Target, phosphate transport system regulatory protein PhoU from Actinomycetota (possibly a single domain): MQYQSDYILRLIEQMGGLIRRATEKMRTGGAEEPYELADQAIGLALDMDPSIASRLSPQSLASLLELGNLDDRVVELVAQAIELEADVLQSGGELIAADVRRDQANAVRSLLGPMHAN

Starting design, a 91-residue minibinder: EKEFLRKKRRMAIAFIFFVLDYGKDEEVREKAEEILEEFRESLKENPDDYEKINKDLFKEIKDFFENNDFPFEDEEDYEIIEELYEFIEER

In silico complex, binder last:
């Protein structure tokens, strides 16, 4: 029986719920609340203040997740959460910050798809 | 326990990358790269011995923090490093 499996499944459920809520709240107009929900998802995955993740370069953030040996599903959810933050920033006119967040999400996603070619 | 150690490892890795991203002293960044490289090699050679790998990493971070100055431009950056270190130092 694997403790790691139970924690990972619970984490995936919690992050997915937060991301779905953030997506729905964006449709109803509360831009600040969707950002906070995405931040909570990132903080759950990293078990740290999500502001630390947002300050890291895209390459450093991807390496942090890679070396943390996170489940691929968790890595994907982190990328989705970061993209939600980028969407909120873009809609609020913070275009440079949004571009940085998209670069972070792309770097995080690079751990999943093309890297399987190894 | 094992989740606490996983958090400590993640904090230690974040510490290293924060120094690499924001550290202004080349010697300090080079030391951070050395710690990272040793950690990566340990993961390749003996990935199942994570308890020893973590213990070695935490020792390296402690020695690094205690024996170096970290010239960051912003005081906020220094506060983040101290917060990460304090968590890693807890046992």
């Amino acid at each position: 029986m694997q403790y790691q499996s139970d924690y990972i499944l619970r984490l995936i459920e919690q992050m997915g719920g937060l991301i779905r809520r953030a997506t729905e709240k964006m449709r109803t107009g509360g831009a600040e609340e969707p950002y906070e929900l995405a931040d909570q998802a990132i903080g759950l995955a990293l078990d740290m203040d999500p502001s630390i993740a947002s300050r890291l370069s895209p390459q450093s953030l991807a390496s942090l997740l890679e070396l943390g040996n996170l489940d691929d599903r968790v890595v994907e959810l982190v990328a989705q959460a970061i993209e939600l933050e980028a969407d909120v920033l873009q809609s609020g006119g913070e275009l440079i910050a949004a571009d940085v967040r998209r670069d972070q999400a792309n770097a995080v996603r690079s751990l999943l798809g093309p890297m399987h070619a190894n | 326990e094992k989740e606490f150690l996983r958090k400590k490892r993640r904090m230690a890795i974040a510490f290293i990358f924060f120094v690499l991203d924001y550290g202004k002293d080349e010697e300090v960044r080079e030391k951070a790269e050395e710690i990272l490289e040793e950690f990566r090699e340990s993961l390749k050679e003996n990935p199942d011995d994570y308890e020893k790998i973590n213990k070695d990493l935490f020792k390296e971070i402690k020695d690094f923090f205690e024996n170096n100055d970290f010239p960051f431009e912003d005081e906020e950056d220094y506060e983040i490093i101290e917060e990460l270190y304090e968590f890693i130092e807890e046992r």

The site on PhoU is mostly helical, combining the hydrophobic L46, M48, L56, L64 and L67 with the charged D47 and R55 and the polar S57, S60 and S63. The binder lays helix 1 across it, while helix 2 reaches target L67 and helix 4 reaches target R55. All structures and effects on binding come from a structure prediction model and are plausible estimates, with nothing measured. Each step mutates the parent, the best design so far, and is compared with it.

## Step 1: M11S+I80V

M11S+I80V is predicted to be harmless, ranking about level with the parent. In helix 1, M11 rests against target M48, which the short serine only grazes. In helix 4, V80 keeps the contact of I80 with target R55 and adds target I52, which binder L84 now also meets. These gains may offset the loss. The starting design remains the parent.

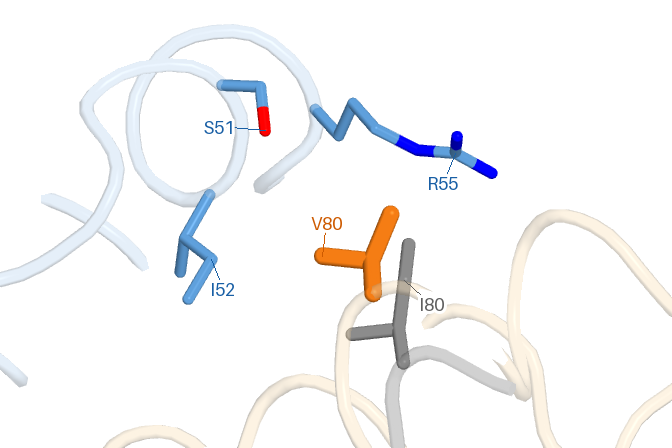
I80V near target S51, I52 and R55, with the old side chain gray, the new one orange and target residues blue. Each close-up shows one of several predicted models, with close polar atoms joined by dashes; only those that persist from model to model count as bonds in the text.

## Step 2: K7Q+D21Y

K7Q+D21Y ranks far worse and is dropped. In the parent, K7 forms a salt bridge with target D47, and D21, further along helix 1, hydrogen-bonds to target S57, including its backbone, and S60. Glutamine lacks the charge, and tyrosine is much bulkier than aspartate. The mutant cannot be placed reliably on the target, so its contacts are unknown, and either change could be responsible.

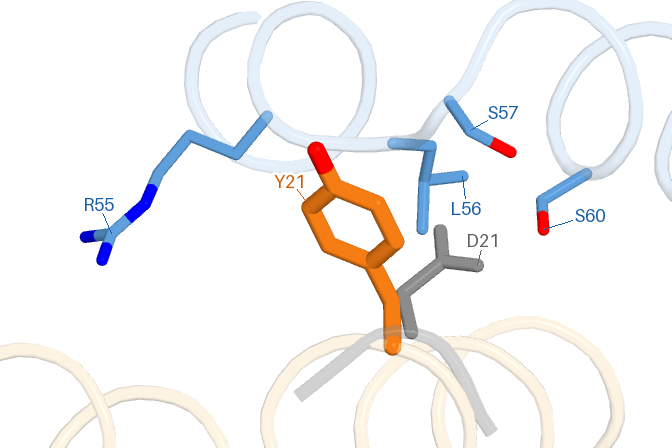
D21Y with target R55, L56, S57 and S60.

## Step 3: F18V+F39V

Predicted affinity falls with F18V+F39V. The F18 ring in helix 1 lies against target R55 and L56, whereas valine just brushes L56. In helix 2, F39 covers target L67, and V39 has no stable contact. Both changes remove hydrophobic surface, a likely cause, and binder E83 also comes close to the like-charged target D49. The parent is retained.

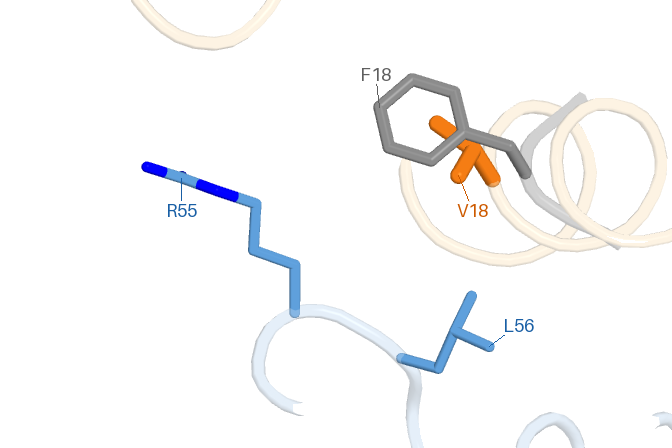
F18V beside target R55 and L56.

## Step 4: I13L+Y22W

I13L+Y22W is a better predicted binder and becomes the parent. In helix 1, I13 touches target L64 and L67, while L13 keeps only L67. W22 preserves the hydrogen bond from Y22 to the backbone of target R55 but loses the packing against that residue. Binder L84 gains contact with target I52. These contacts do not readily explain the gain. Leucine's greater preference for helices may contribute, but neither mutation is tested alone.

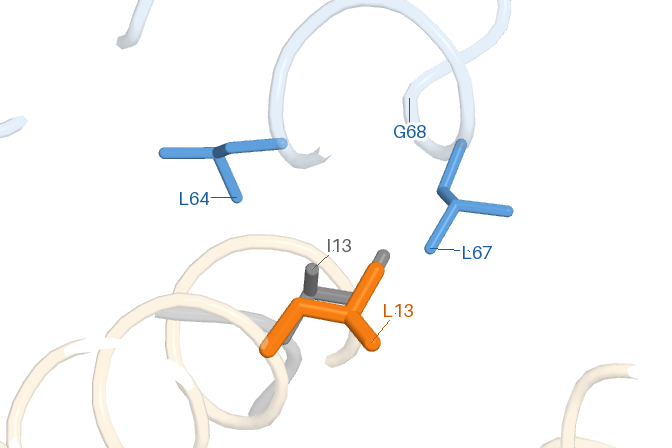
I13L with target L64, L67 and G68.

## Step 5: F18S+E73L

F18S+E73L is predicted to weaken binding greatly and is not kept. Serine gives up the packing of F18 on target R55 and is left only skimming L56. Binder L84 loses target I52, although binder R10 gains target L64. Loop position 73 makes no consistent contact as glutamate or leucine. Loss of the ring is the most visible cause, but an indirect effect of E73L cannot be excluded.

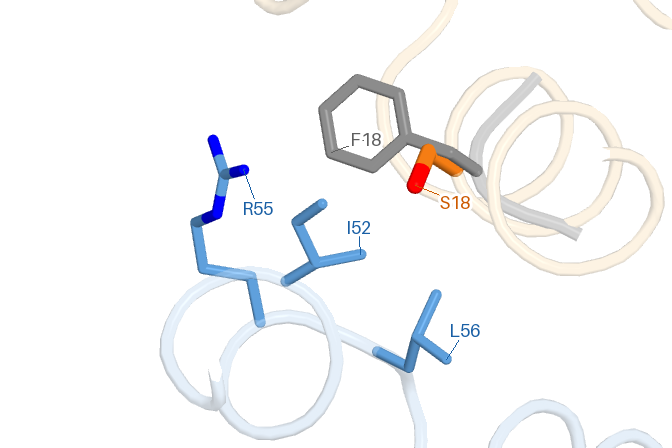
F18S near target I52, R55 and L56.

## Step 6: R10L+L13M

The R10L+L13M mutant ranks worse, leaving the parent in place. R10 in helix 1 hydrogen-bonds to the backbone of target L46 and lies against L46 and M48. Leucine cannot donate that side-chain bond and instead meets target L64 and G68. M13 touches target L67 as L13 does, while binder A14 loses target M48. The new hydrophobic contacts apparently fail to compensate, though the methionine may share in the cost.

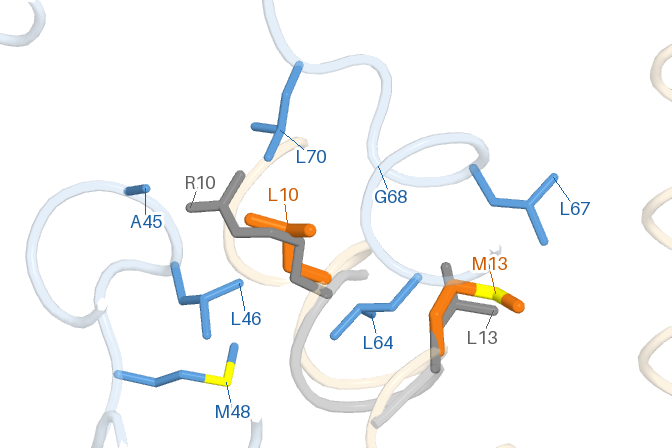
R10L+L13M with target L46, M48, L64, L67 and G68.

## Step 7: F17I+L36F

With F17I+L36F, predicted affinity falls sharply, and the pair is discarded. F17 in helix 1 spans target S60, S63, L64 and L67, and isoleucine exchanges L67 for L56. In helix 2, F36 settles against target L67, which L36 scarcely reaches, while binder M11 loses target M48. So large a drop is not obvious from the contacts. The β-branched isoleucine may suit the helix poorly, or the new ring may crowd its neighbors.

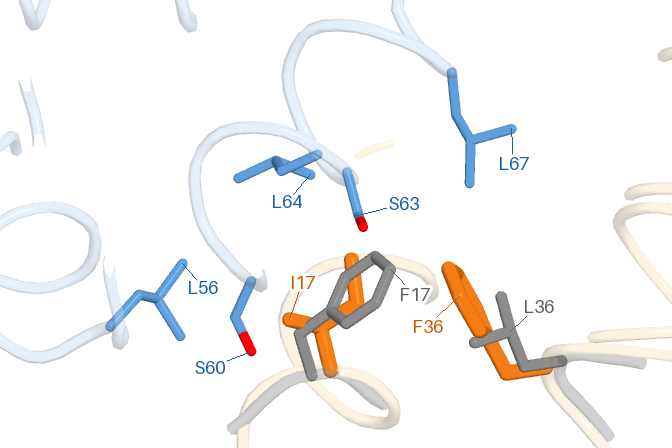
F17I+L36F with target L56, S60, S63, L64 and L67.

## Step 8: K7V+F18R

K7V+F18R is a much poorer predicted binder and is set aside. V7 still touches target D47 but cannot form the salt bridge of K7. R18 lies against target R55 and hydrogen-bonds to its backbone, yet it loses the contact of F18 with L56 and brings like charges together. Both changes plausibly worsen the electrostatic fit, despite a salt bridge gained between binder E76 and target R55.

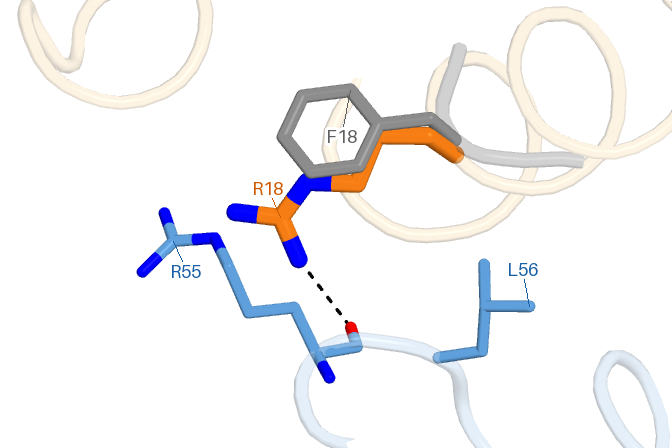
F18R next to target R55 and L56.

## Step 9: K7E+I80H

K7E+I80H is predicted to be harmful, so the parent stands. E7 stays against target D47, turning a salt bridge into a pairing of negative charges. In helix 4, H80 contacts target I52 where I80 contacts R55. Charge repulsion is the simplest explanation, although the histidine's share is not separated.

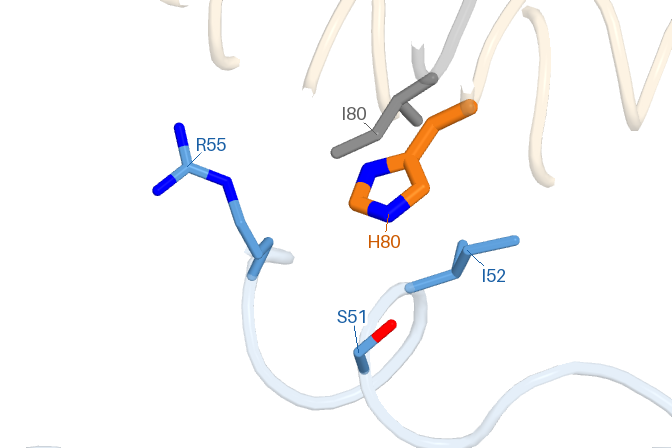
I80H near target S51, I52 and R55.

## Step 10: K2V+L13F

K2V+L13F ranks worse and is not carried forward. Near the binder's N-terminus, valine loses only the marginal contact of K2 with target Q4. F13 meets target L67 as L13 does, but binder F39 no longer reaches that residue, suggesting that the larger ring competes for the same space. Gains between binder R10 and target L64, and a salt bridge from binder E76 to target R55, appear insufficient.

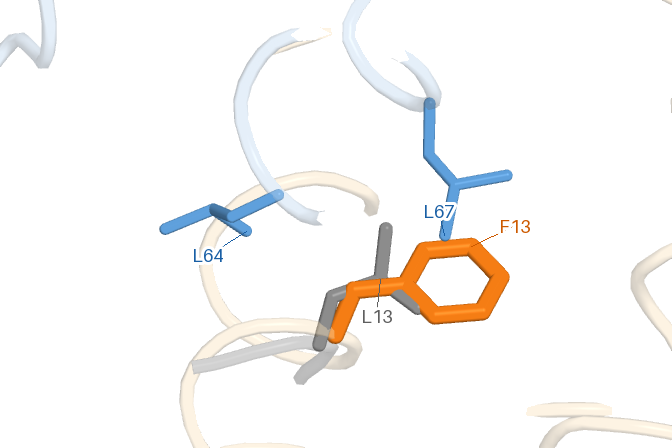
L13F beside target L64 and L67.

## Step 11: R40A+D77G

Predicted affinity falls steeply for R40A+D77G, which is rejected. The long R40 side chain in helix 2 lies against target L67, and D77 in helix 4 forms a salt bridge with target R55. Neither small replacement holds any contact with the target. The binder thus loses support on both flanks of helix 1, and glycine may also destabilize helix 4.

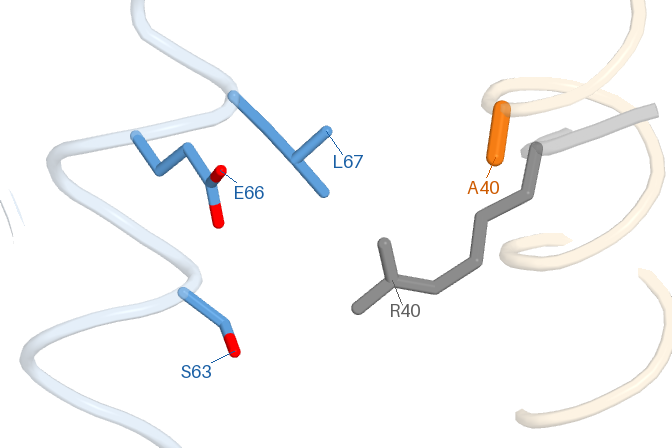
R40A with target S63, E66 and L67.

## Step 12: F17L+G23Q

F17L+G23Q is predicted to strengthen binding and becomes the new parent. L17 keeps the contacts of F17 with target S60, S63 and L64 but releases L67, and binder R40 gains a hydrogen bond to target S63. The smaller leucine may leave room for that bond. It also favors helices more than the isoleucine of step 7. Loop position 23 has no stable contact before or after, but glutamine could help by restricting the backbone, so the credit cannot be divided.

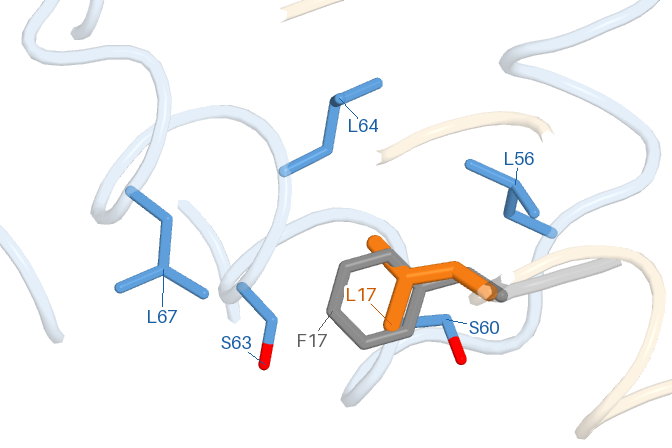
F17L with target L56, S60, S63, L64 and L67.

## Step 13: E1D+L17K

E1D+L17K ranks far below the parent and is dropped. The binder's first residue makes no lasting contact in either form. K17 touches target S60 and hydrogen-bonds to S63 but loses the contact of L17 with L64, and binder F39 and R40 both come away from target L67. Binder R10 gains packing on target L46 and M48, and A14 on target L64. A charge beside the leucine patch probably costs more than these contacts return.

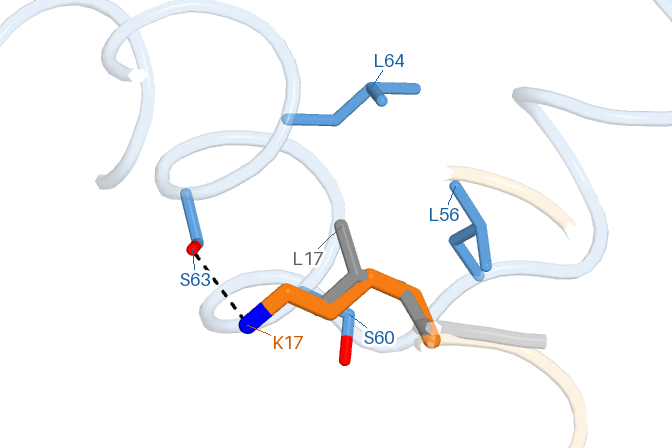
L17K with target L56, S60, S63 and L64.

## Step 14: R29Y+F39L

R29Y+F39L is predicted to be very harmful, and the parent is unchanged. Both positions lie in helix 2, where neither R29 nor Y29 engages the target. L39, like the valine of step 3, fails to maintain the contact of F39 with target L67. Binder L43 now touches that leucine, while binder R10 and A14 gain target L46 and L64, respectively. The ring's reach seems hard to replace, although R29Y could affect the binder's fold.

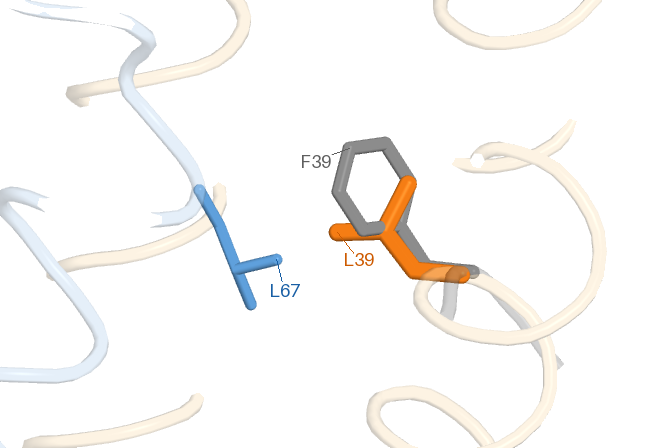
F39L beside target L67.

## Step 15: R10I+L36A

The R10I+L36A mutant is a far poorer predicted binder and is discarded. Isoleucine cannot reproduce the hydrogen bond from R10 to the backbone of target L46. L36 is only marginally in touch with target L67, but alanine might loosen the packing of helix 2. The modelled complex is too uncertain to assign new contacts, so both explanations are tentative.

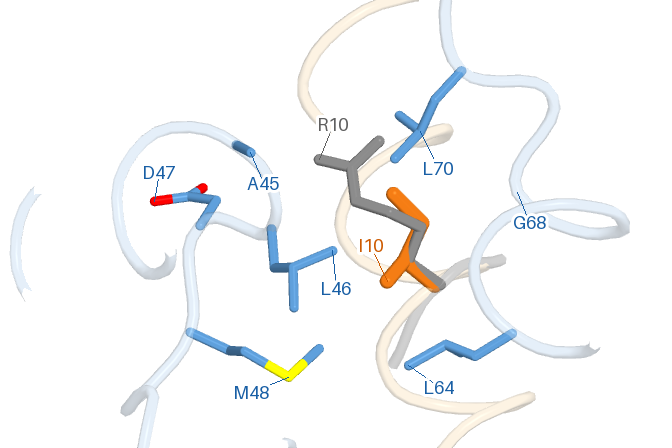
R10I with target L46, D47, M48, L64 and G68.

## Step 16: K62L+E73L

K62L+E73L is predicted to weaken binding substantially and is not kept. Neither K62 in helix 3 nor E73 in the loop holds a target contact, and of the replacements only L73 grazes target R55. Binder F18 gains target I52, while binder R40 loses its hydrogen bond to target S63. The contacts explain little of so large a drop. Replacing charges with leucines may disturb the binder itself, a caution that also applies to E73L in step 5.

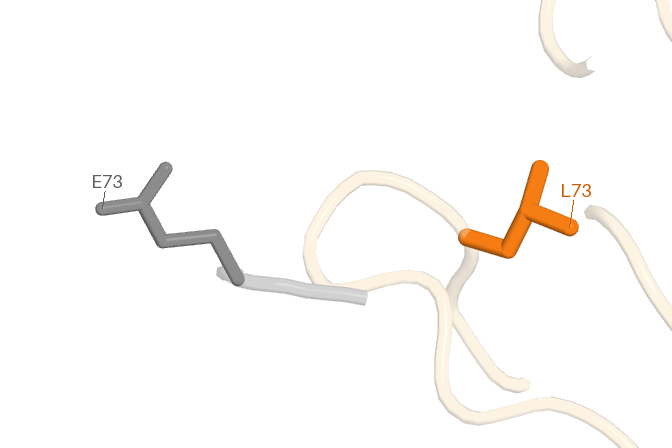
E73L, with the old binder superimposed on the new pose and no target residue near enough to draw.

## Final design

The best design comes from step 12 and carries I13L+F17L+Y22W+G23Q. It ranks far better than the start, and its interface is predicted with confidence.

Final sequence: EKEFLRKKRRMALAFILFVLDWQKDEEVREKAEEILEEFRESLKENPDDYEKINKDLFKEIKDFFENNDFPFEDEEDYEIIEELYEFIEER

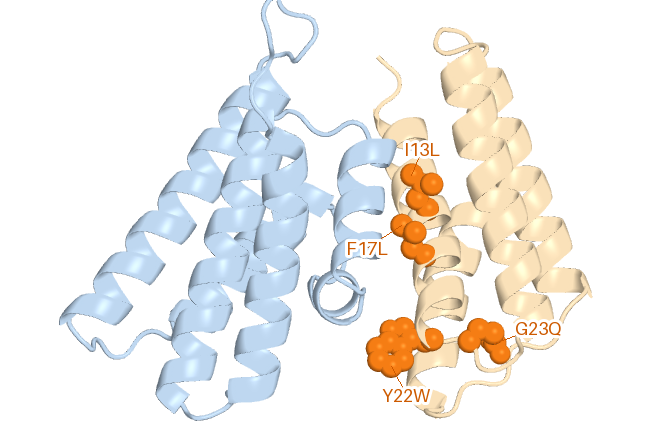
The final complex, with the target pale blue, the binder pale orange and side chains that differ from the start as orange spheres.

## What the predictions favor

Because the mutations come in pairs, preferences at single positions are inferences. The predictions favor a hydrophobic center on binder helix 1, with leucine at 13 against target L67, leucine at 17 against target S60, S63 and L64, and phenylalanine at 18 against target R55 and L56. Binder F39 and R40 add cover for target L67, with R40 also hydrogen-bonding to S63. Binder M11 and A14 meet target M48, although positions 11 and 80 tolerate smaller residues together.

Around this center, the favored design pairs binder K7 with target D47 and binder D77 with target R55. Hydrogen bonds run from binder R10 to the backbone of target L46, from binder D21 to target S57 and S60, and from binder W22 to the backbone of target R55.

The predictions argue against like charges beside target D47 or R55, smaller side chains at binder positions 18 and 39, lysine or isoleucine at 17, and extra bulk at 13. They also discourage swapping charged residues for hydrophobic ones, whether at binder R10 or away from the interface.